Reading a nanobody interface, one substitution at a time

The target is a WH1 domain-containing protein from Strongyloidea, perhaps just one domain of it. The binder is a nanobody of 116 residues. Everything here, structures and outcomes alike, is a structure prediction model's opinion of the interface; nothing has been measured in a lab.

Target sequence: MAAAAAEVMIYNENRKQWQAPAGCEGKISSIQVLHNAIRQTFRIIAIREQDGAWVLNCNIHHKLKYHTATPTFHQWRDEQRQVYGLNFSSEKEARDFVSAVGQAIDYLNHQFVHGGEYQVPNGEAFYVLSFL
Starting binder sequence: QVQLQESGGGLVQAGGSLRLSCVASGRTDTLALMVWFRQAPGKERKFVAAIIGGTTIYAESVKGRFTISRDNAKNTVHLQMNSLKPEDTAVYYCHSRDVDSGRDYWGKGTQVTVSS

The predicted pose of the binder on its target:
């Protein structure tokens, strides 16, 4: 299951500017949607490709608003109102990634409304899943 | 509550190979990122390789010689070390950070010694 390559950005509200996280200016990260199948939780995780440093660890909640501002730039706001951006290396990776995020949100919304009665059609698993 | 235990270290001649293992026990479902570090005598602990999901990342000094892999059925991460050099001599540590709590776990380390 391939991760998407992107530069991680954080929006500085006071300066009205996108900034790289500390130590990440100009650096590419490996970005994944991780699924914990035991707890049925989803996260957006970014690991810097240079040294595996943990760059981003955001919970995906059922109300997450994930915006595809351009074909290669996506953004969202976490529960603490911090705005994150991903500048993807390719449009294909960006489309594949938002599809994975959308599947996670759809699952969580069904689970939230129906108390966990959601079933994956045809027994197919999410292809971006990481299991322990 | 989580324990990491390395094994597979030893003495090997330059050019040789070793395979390290790290077995995780306890509650392991939140140990998504597994990392190998190494520490030579008198030096800082340095990144070697990481695995998360289907993604592997390597320090430049080991790229092409070392391979990290994961066996989820056995809660084990491996580091296959080929074409070993005296510079690879170090204690190798297994590390993970719990994605939910952010808590760090370290193994006790396994010694690798590469003789010329």
């Amino acid at each position: 299951m391939a991760a998407a390559a992107a530069e991680v950005m954080i929006y500085n509200e006071n300066r009205k500017q996108w900034q790289a996280p500390a130590g990440c200016e100009g650096k590419i990260s490996s970005i994944q949607v991780l699924h914990n199948a035991i707890r049925q939780t989803f996260r957006i995780i970014a690991i810097r490709e240079q040294d595996g440093a943990w760059v981003l660890n955001c919970n995906i909640h059922h109300k997450l608003k994930y915006h595809t501002a351009t074909p290669t730039f996506h953004q969202w706001r976490d529960e603490q109102r911090q705005v994150y951006g991903l500048n993807f290396s390719s449009e294909k990776e960006a489309r594949d990634f938002v599809s994975a995020v959308g599947q996670a949100i759809d699952y969580l919304n069904h689970q939230f409304v129906h108390g966990g009665e959601y079933q994956v059609p045809n027994g197919e698993a999410f292809y971006v899943l990481s299991f322990l | 509550q989580v324990q990491l235990q390395e094994s597979g270290g030893g003495l090997v001649q330059a050019g040789g190979s070793l395979r390290l293992s790290c077995v995780a026990s306890g509650r392991t479902d939140t140990l998504a990122l597994m990392v190998w570090f190494r520490q030579a005598p008198g030096k800082e602990r340095k990144f070697v390789a990481a695995i998360i999901g289907g993604t592997t990342i390597y320090a430049e000094s080991v790229k092409g010689r070392f391979t990290i892999s994961r066996d989820n059925a056995k809660n084990t991460v491996h580091l296959q070390m080929n074409s070993l050099k005296p510079e690879d001599t170090a204690v190798y540590y297994c590390h993970s950070r719990d994605v939910d709590s952010g808590r760090d776990y370290w193994g006790k380390g396994t010694q690798v010694t590469v003789s010329s």

Numbers run sequentially along each chain, so they are not standard antibody numbering. In the starting pose, binder CDR1 lies near target R39, where D29 forms a salt bridge and also hydrogen-bonds to N36. R27 sits close to R39 too, like charge facing like. In CDR2, I52 packs on L34, I45 and I47, while I57 packs on I47 and E49. In CDR3, V99 packs on R43 and W54 and its backbone hydrogen-bonds to N57; D100 forms a salt bridge with R43, and R97 packs on W54. Framework residue F47 covers D51 and G52. Each mutant below is compared with the parent sequence, meaning the best design so far.

Were the binder to carry G53Y, how would it fare against the target? G53, in CDR2, has only slight contact with target Q32 and S130. The mutant is predicted to be worse than the parent sequence, which stays as it is. Y53 does pack on Y127 and V128, and D100 gains a salt bridge with R39, but I52 loses its backbone hydrogen bond to Q32 and its packing on I45. Perhaps the bulky ring costs its neighbor more than it earns.

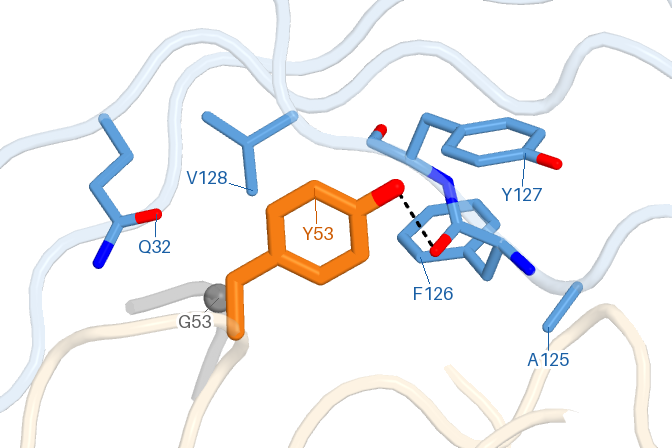
G53Y, with the old binder laid onto the new pose: old side chain gray, new one orange, and target residues Q32, A125, F126, Y127 and V128 blue. Each close-up shows one of several predicted models, with close polar atoms joined by dashes; the discussion ignores those that don't recur across predictions.

Suppose we introduce L31I + G53V + D100Y; what happens to binding? L31 has no steady target contact, G53 has little, and D100 holds R43 by a salt bridge. Binding is predicted to increase, and all three substitutions join the parent sequence. V53 packs on F126, Y127 and V128; Y100 hydrogen-bonds to N36 and T41 and packs on R39 and T41; I31 just reaches F126. D29 gives up some contacts with N36 and I38. The added nonpolar and aromatic surface may explain the gain, but the three substitutions can't be separated.

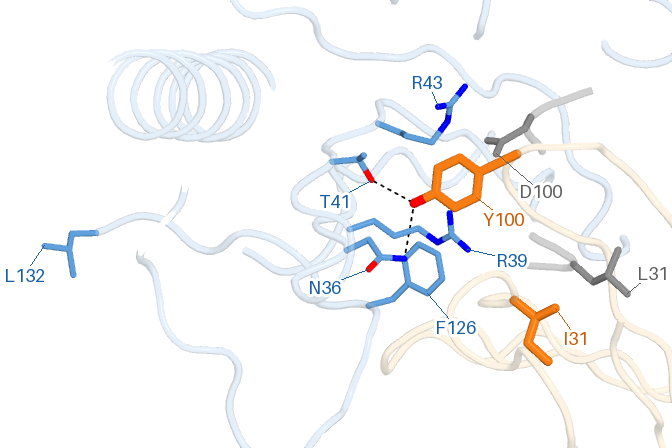
D100Y and L31I, with target residues N36, R39, T41, R43, F126 and L132.

Could V99Q give the binder a tighter hold? In the parent sequence V99 packs on W54 and F126, and its backbone hydrogen-bonds to N57. No: the predicted hold is far looser, and V99 stays. Q99 keeps the backbone bond and touches R43 and W54, but F126 is lost, and I52 no longer packs on I47. A polar side chain probably suits this greasy spot poorly.

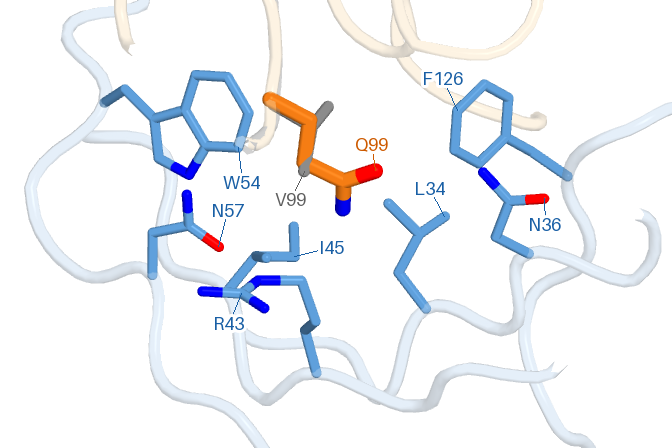
V99Q, with target residues L34, N36, R43, I45, W54, N57 and F126.

If the parent sequence acquires T30E, which direction does binding move? T30, in CDR1, only grazes R39 and F126. Downward, the model expects, so T30 remains. Yet E30 packs on R39 and forms a salt bridge with it, which looks like a gain on paper. The contacts don't explain the loss.

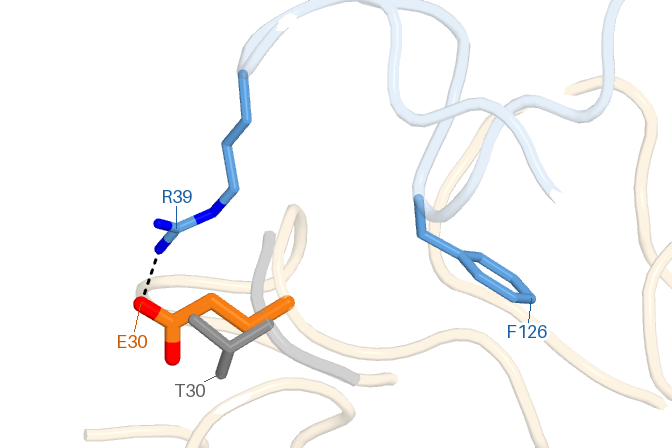
T30E, with target residues R39 and F126.

Does D29Q + L33M + V99Q leave the binder better or worse? D29 pairs with R39 and its backbone bonds to N36; L33 lightly meets I47 and G52; V99 packs on W54 and F126. Far worse, by prediction, and the parent sequence is unchanged. The model offers no pose firm enough to read new contacts from. V99Q is already harmful alone, so the shares of the other two stay unknown.

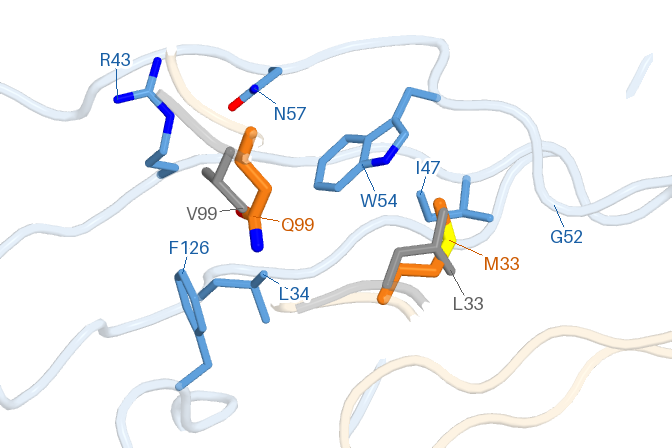
V99Q and L33M, with the mutant laid onto the earlier pose and target residues L34, R43, I47, G52, W54, N57 and F126.

How would a binder carrying I57V + Y58T + Y100K compare? I57 packs on I47 and E49, Y58 has no steady contact, and Y100 bonds to N36 and T41 while packing on R39 and T41. It is predicted to be far worse, and none of the three is kept. No reliable pose emerges. K100 would bring positive charge near R39, a plausible problem, though the blame can't be assigned.

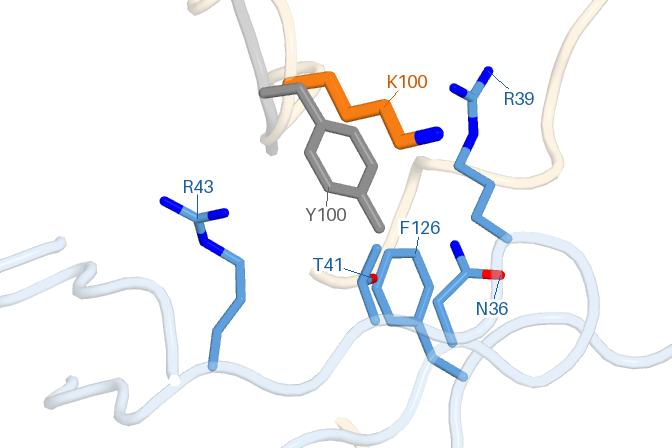
Y100K, with the mutant laid onto the earlier pose and target residues N36, R39, T41, R43 and F126.

We introduce I57L + R103E; what does binding do? I57 packs on I47 and E49, and R103, in CDR3, has no steady contact. Binding is predicted to stay about where it is, and the parent sequence is retained. L57 packs on the same two residues, and E103 still touches nothing steadily. Leucine and isoleucine are similar in size and greasiness, which fits.

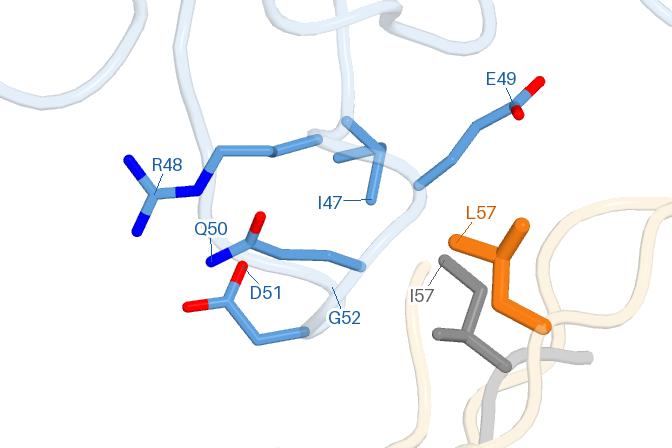
I57L, with target residues I47, R48, E49, Q50, D51 and G52.

Could D29F + I57L + Y58T tighten the hold? D29 has its salt bridge with R39 and backbone bond to N36, I57 its packing on I47 and E49, and Y58 nothing steady. No, a much looser hold is predicted, and the parent sequence stands. The pose is too uncertain to interpret. D29F removes the charge that pairs with R39, a likely contributor, but Y58T changes too.

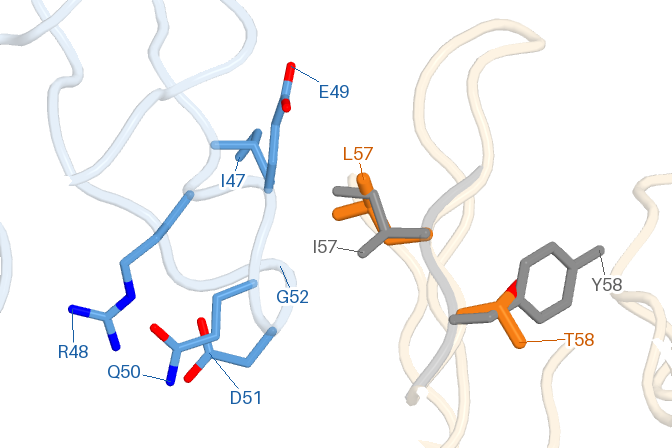
I57L and Y58T, with the mutant laid onto the earlier pose and target residues I47, R48, E49, Q50, D51 and G52.

In a hypothetical where the parent sequence takes on T30H, where does binding go? T30 sits lightly against R39 and F126. Steeply downward, most likely, so threonine stays. H30 hydrogen-bonds to R39, but the whole pose shifts: A32 moves from F126 to L34, and V53 loses F126 and V128. One new polar contact seems poor payment for lost nonpolar packing.

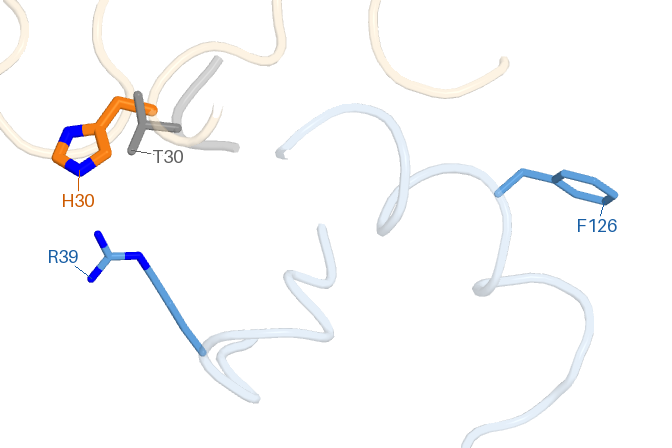
T30H, with target residues R39 and F126.

Is the binder better or worse with R27K + L33F + V53L? R27 sits near R39, L33 lightly meets I47 and G52, and V53 packs on F126, Y127 and V128. Much worse, in the model's view, and all three are dropped. With no dependable pose, the contacts can't say which substitution does the damage.

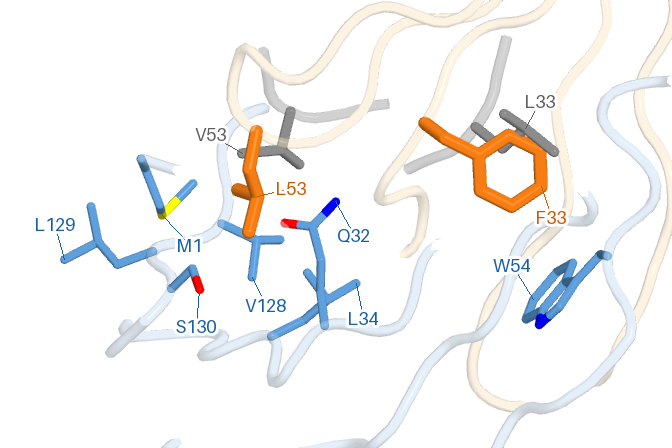
V53L and L33F, with target residues M1, Q32, L34, W54, V128, L129 and S130.

How would D29F + L33F + Y100S fare? D29 pairs with R39, L33 touches I47 and G52 lightly, and Y100 bonds to N36 and T41 and packs on R39 and T41. The prediction is far worse than the parent sequence, which carries on. The pose can't be trusted. Losing both D29's charge and Y100's ring may hurt, but the effects are tangled.

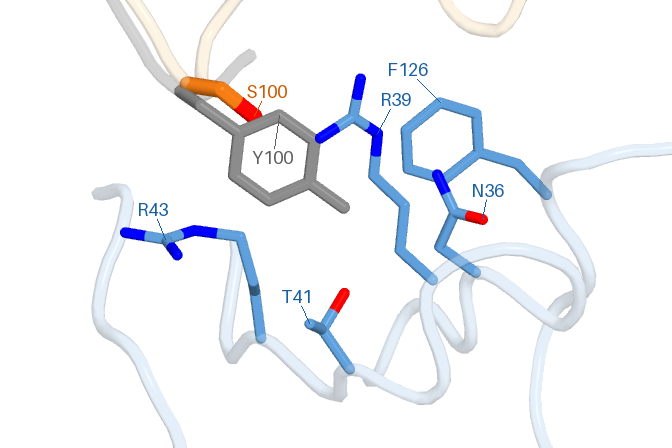
Y100S, with the mutant laid onto the earlier pose and target residues N36, R39, T41, R43 and F126.

What happens to binding with R97W alone? R97, in CDR3, packs on W54. Binding is predicted to fall sharply, and R97 is kept. No settled pose appears, so the cause is a guess: tryptophan's bulk may not fit here, even beside another aromatic residue.

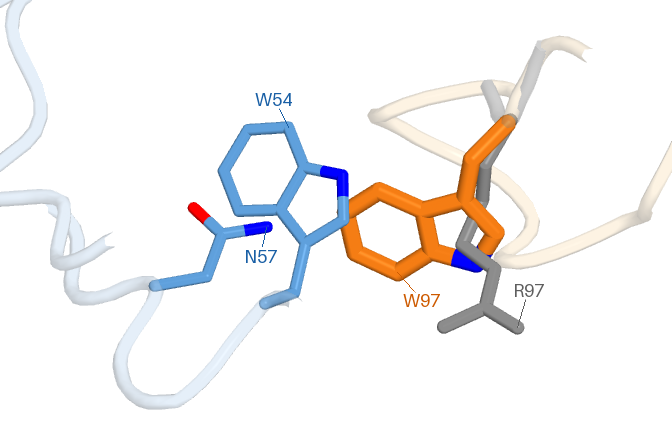
R97W, with the mutant laid onto the earlier pose and target residues W54 and N57.

Does I57F offer a tighter grip? I57 packs on I47 and E49. Yes, a tighter one is predicted, and F57 enters the parent sequence. F57 keeps both contacts and adds S30, although I52 loses its packing on I47. The larger aromatic side chain probably covers more of the target.

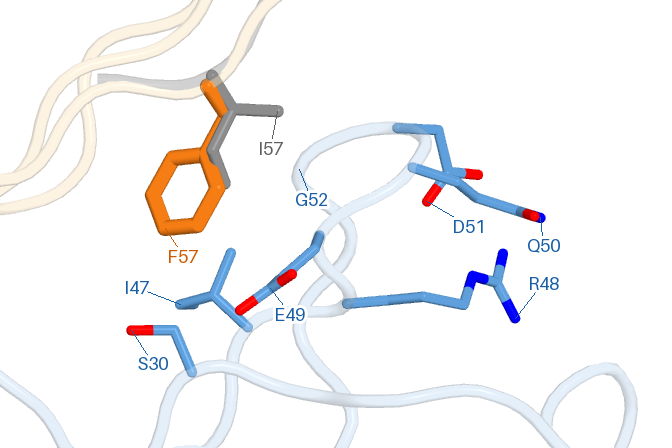
I57F, with target residues S30, I47, R48, E49, Q50, D51 and G52.

Should the parent sequence acquire D29M + V53W, which way would binding move? D29 holds R39 and N36, while V53 packs on F126, Y127 and V128. Far downward, by prediction, so both residues stay. No clear pose results. M29 can't form a salt bridge and W53 is much bulkier than valine; either could be at fault.

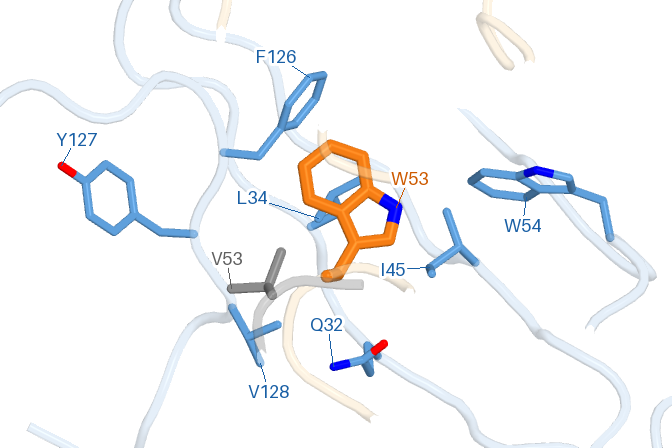
V53W, with the mutant laid onto the earlier pose and target residues Q32, L34, I45, W54, F126, Y127 and V128.

Does T30V + G54R make the binder better or worse? T30 grazes R39 and F126, and G54, in CDR2, has no steady contact. Better, the model predicts, and both are adopted. Yet V30 touches the same residues just as lightly, and R54 still has no steady contact. The contacts don't explain the gain or say which substitution brings it.

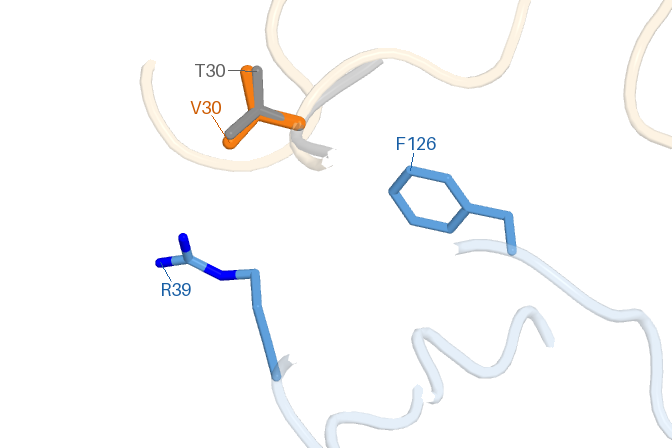
T30V, with target residues R39 and F126.

That last mutant is the best design overall, predicted to be far better than the start. It carries T30V, L31I, G53V, G54R, I57F and D100Y.

Final binder sequence: QVQLQESGGGLVQAGGSLRLSCVASGRTDVIALMVWFRQAPGKERKFVAAIIVRTTFYAESVKGRFTISRDNAKNTVHLQMNSLKPEDTAVYYCHSRDVYSGRDYWGKGTQVTVSS

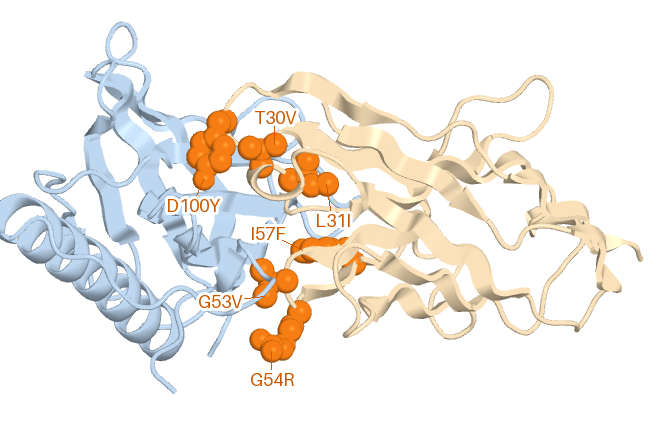
The whole final complex, with the target pale blue, the binder pale orange, and side chains that differ from the start shown as orange spheres.

What does this target want from a binder? The predictions favor nonpolar side chains against its greasy surface. Position 99 wants valine, packed on W54 and F126; glutamine fails there even alone. Position 53 seems to suit valine, against F126, Y127 and V128: tyrosine does worse in the starting design, and leucine and tryptophan appear only in failing combinations. Position 57 favors phenylalanine over isoleucine, while leucine looks neutral.

Near R39, D29 is worth keeping for its negative charge, since every mutant that lacks it fares far worse, though always with other changes. Y100 appears useful beside N36, R39 and T41, with the same caution. R97 is best not swapped for tryptophan. At position 30, avoid glutamate and histidine: a new bond to R39 does not guarantee a better binder. Valine is acceptable there, at least alongside R54.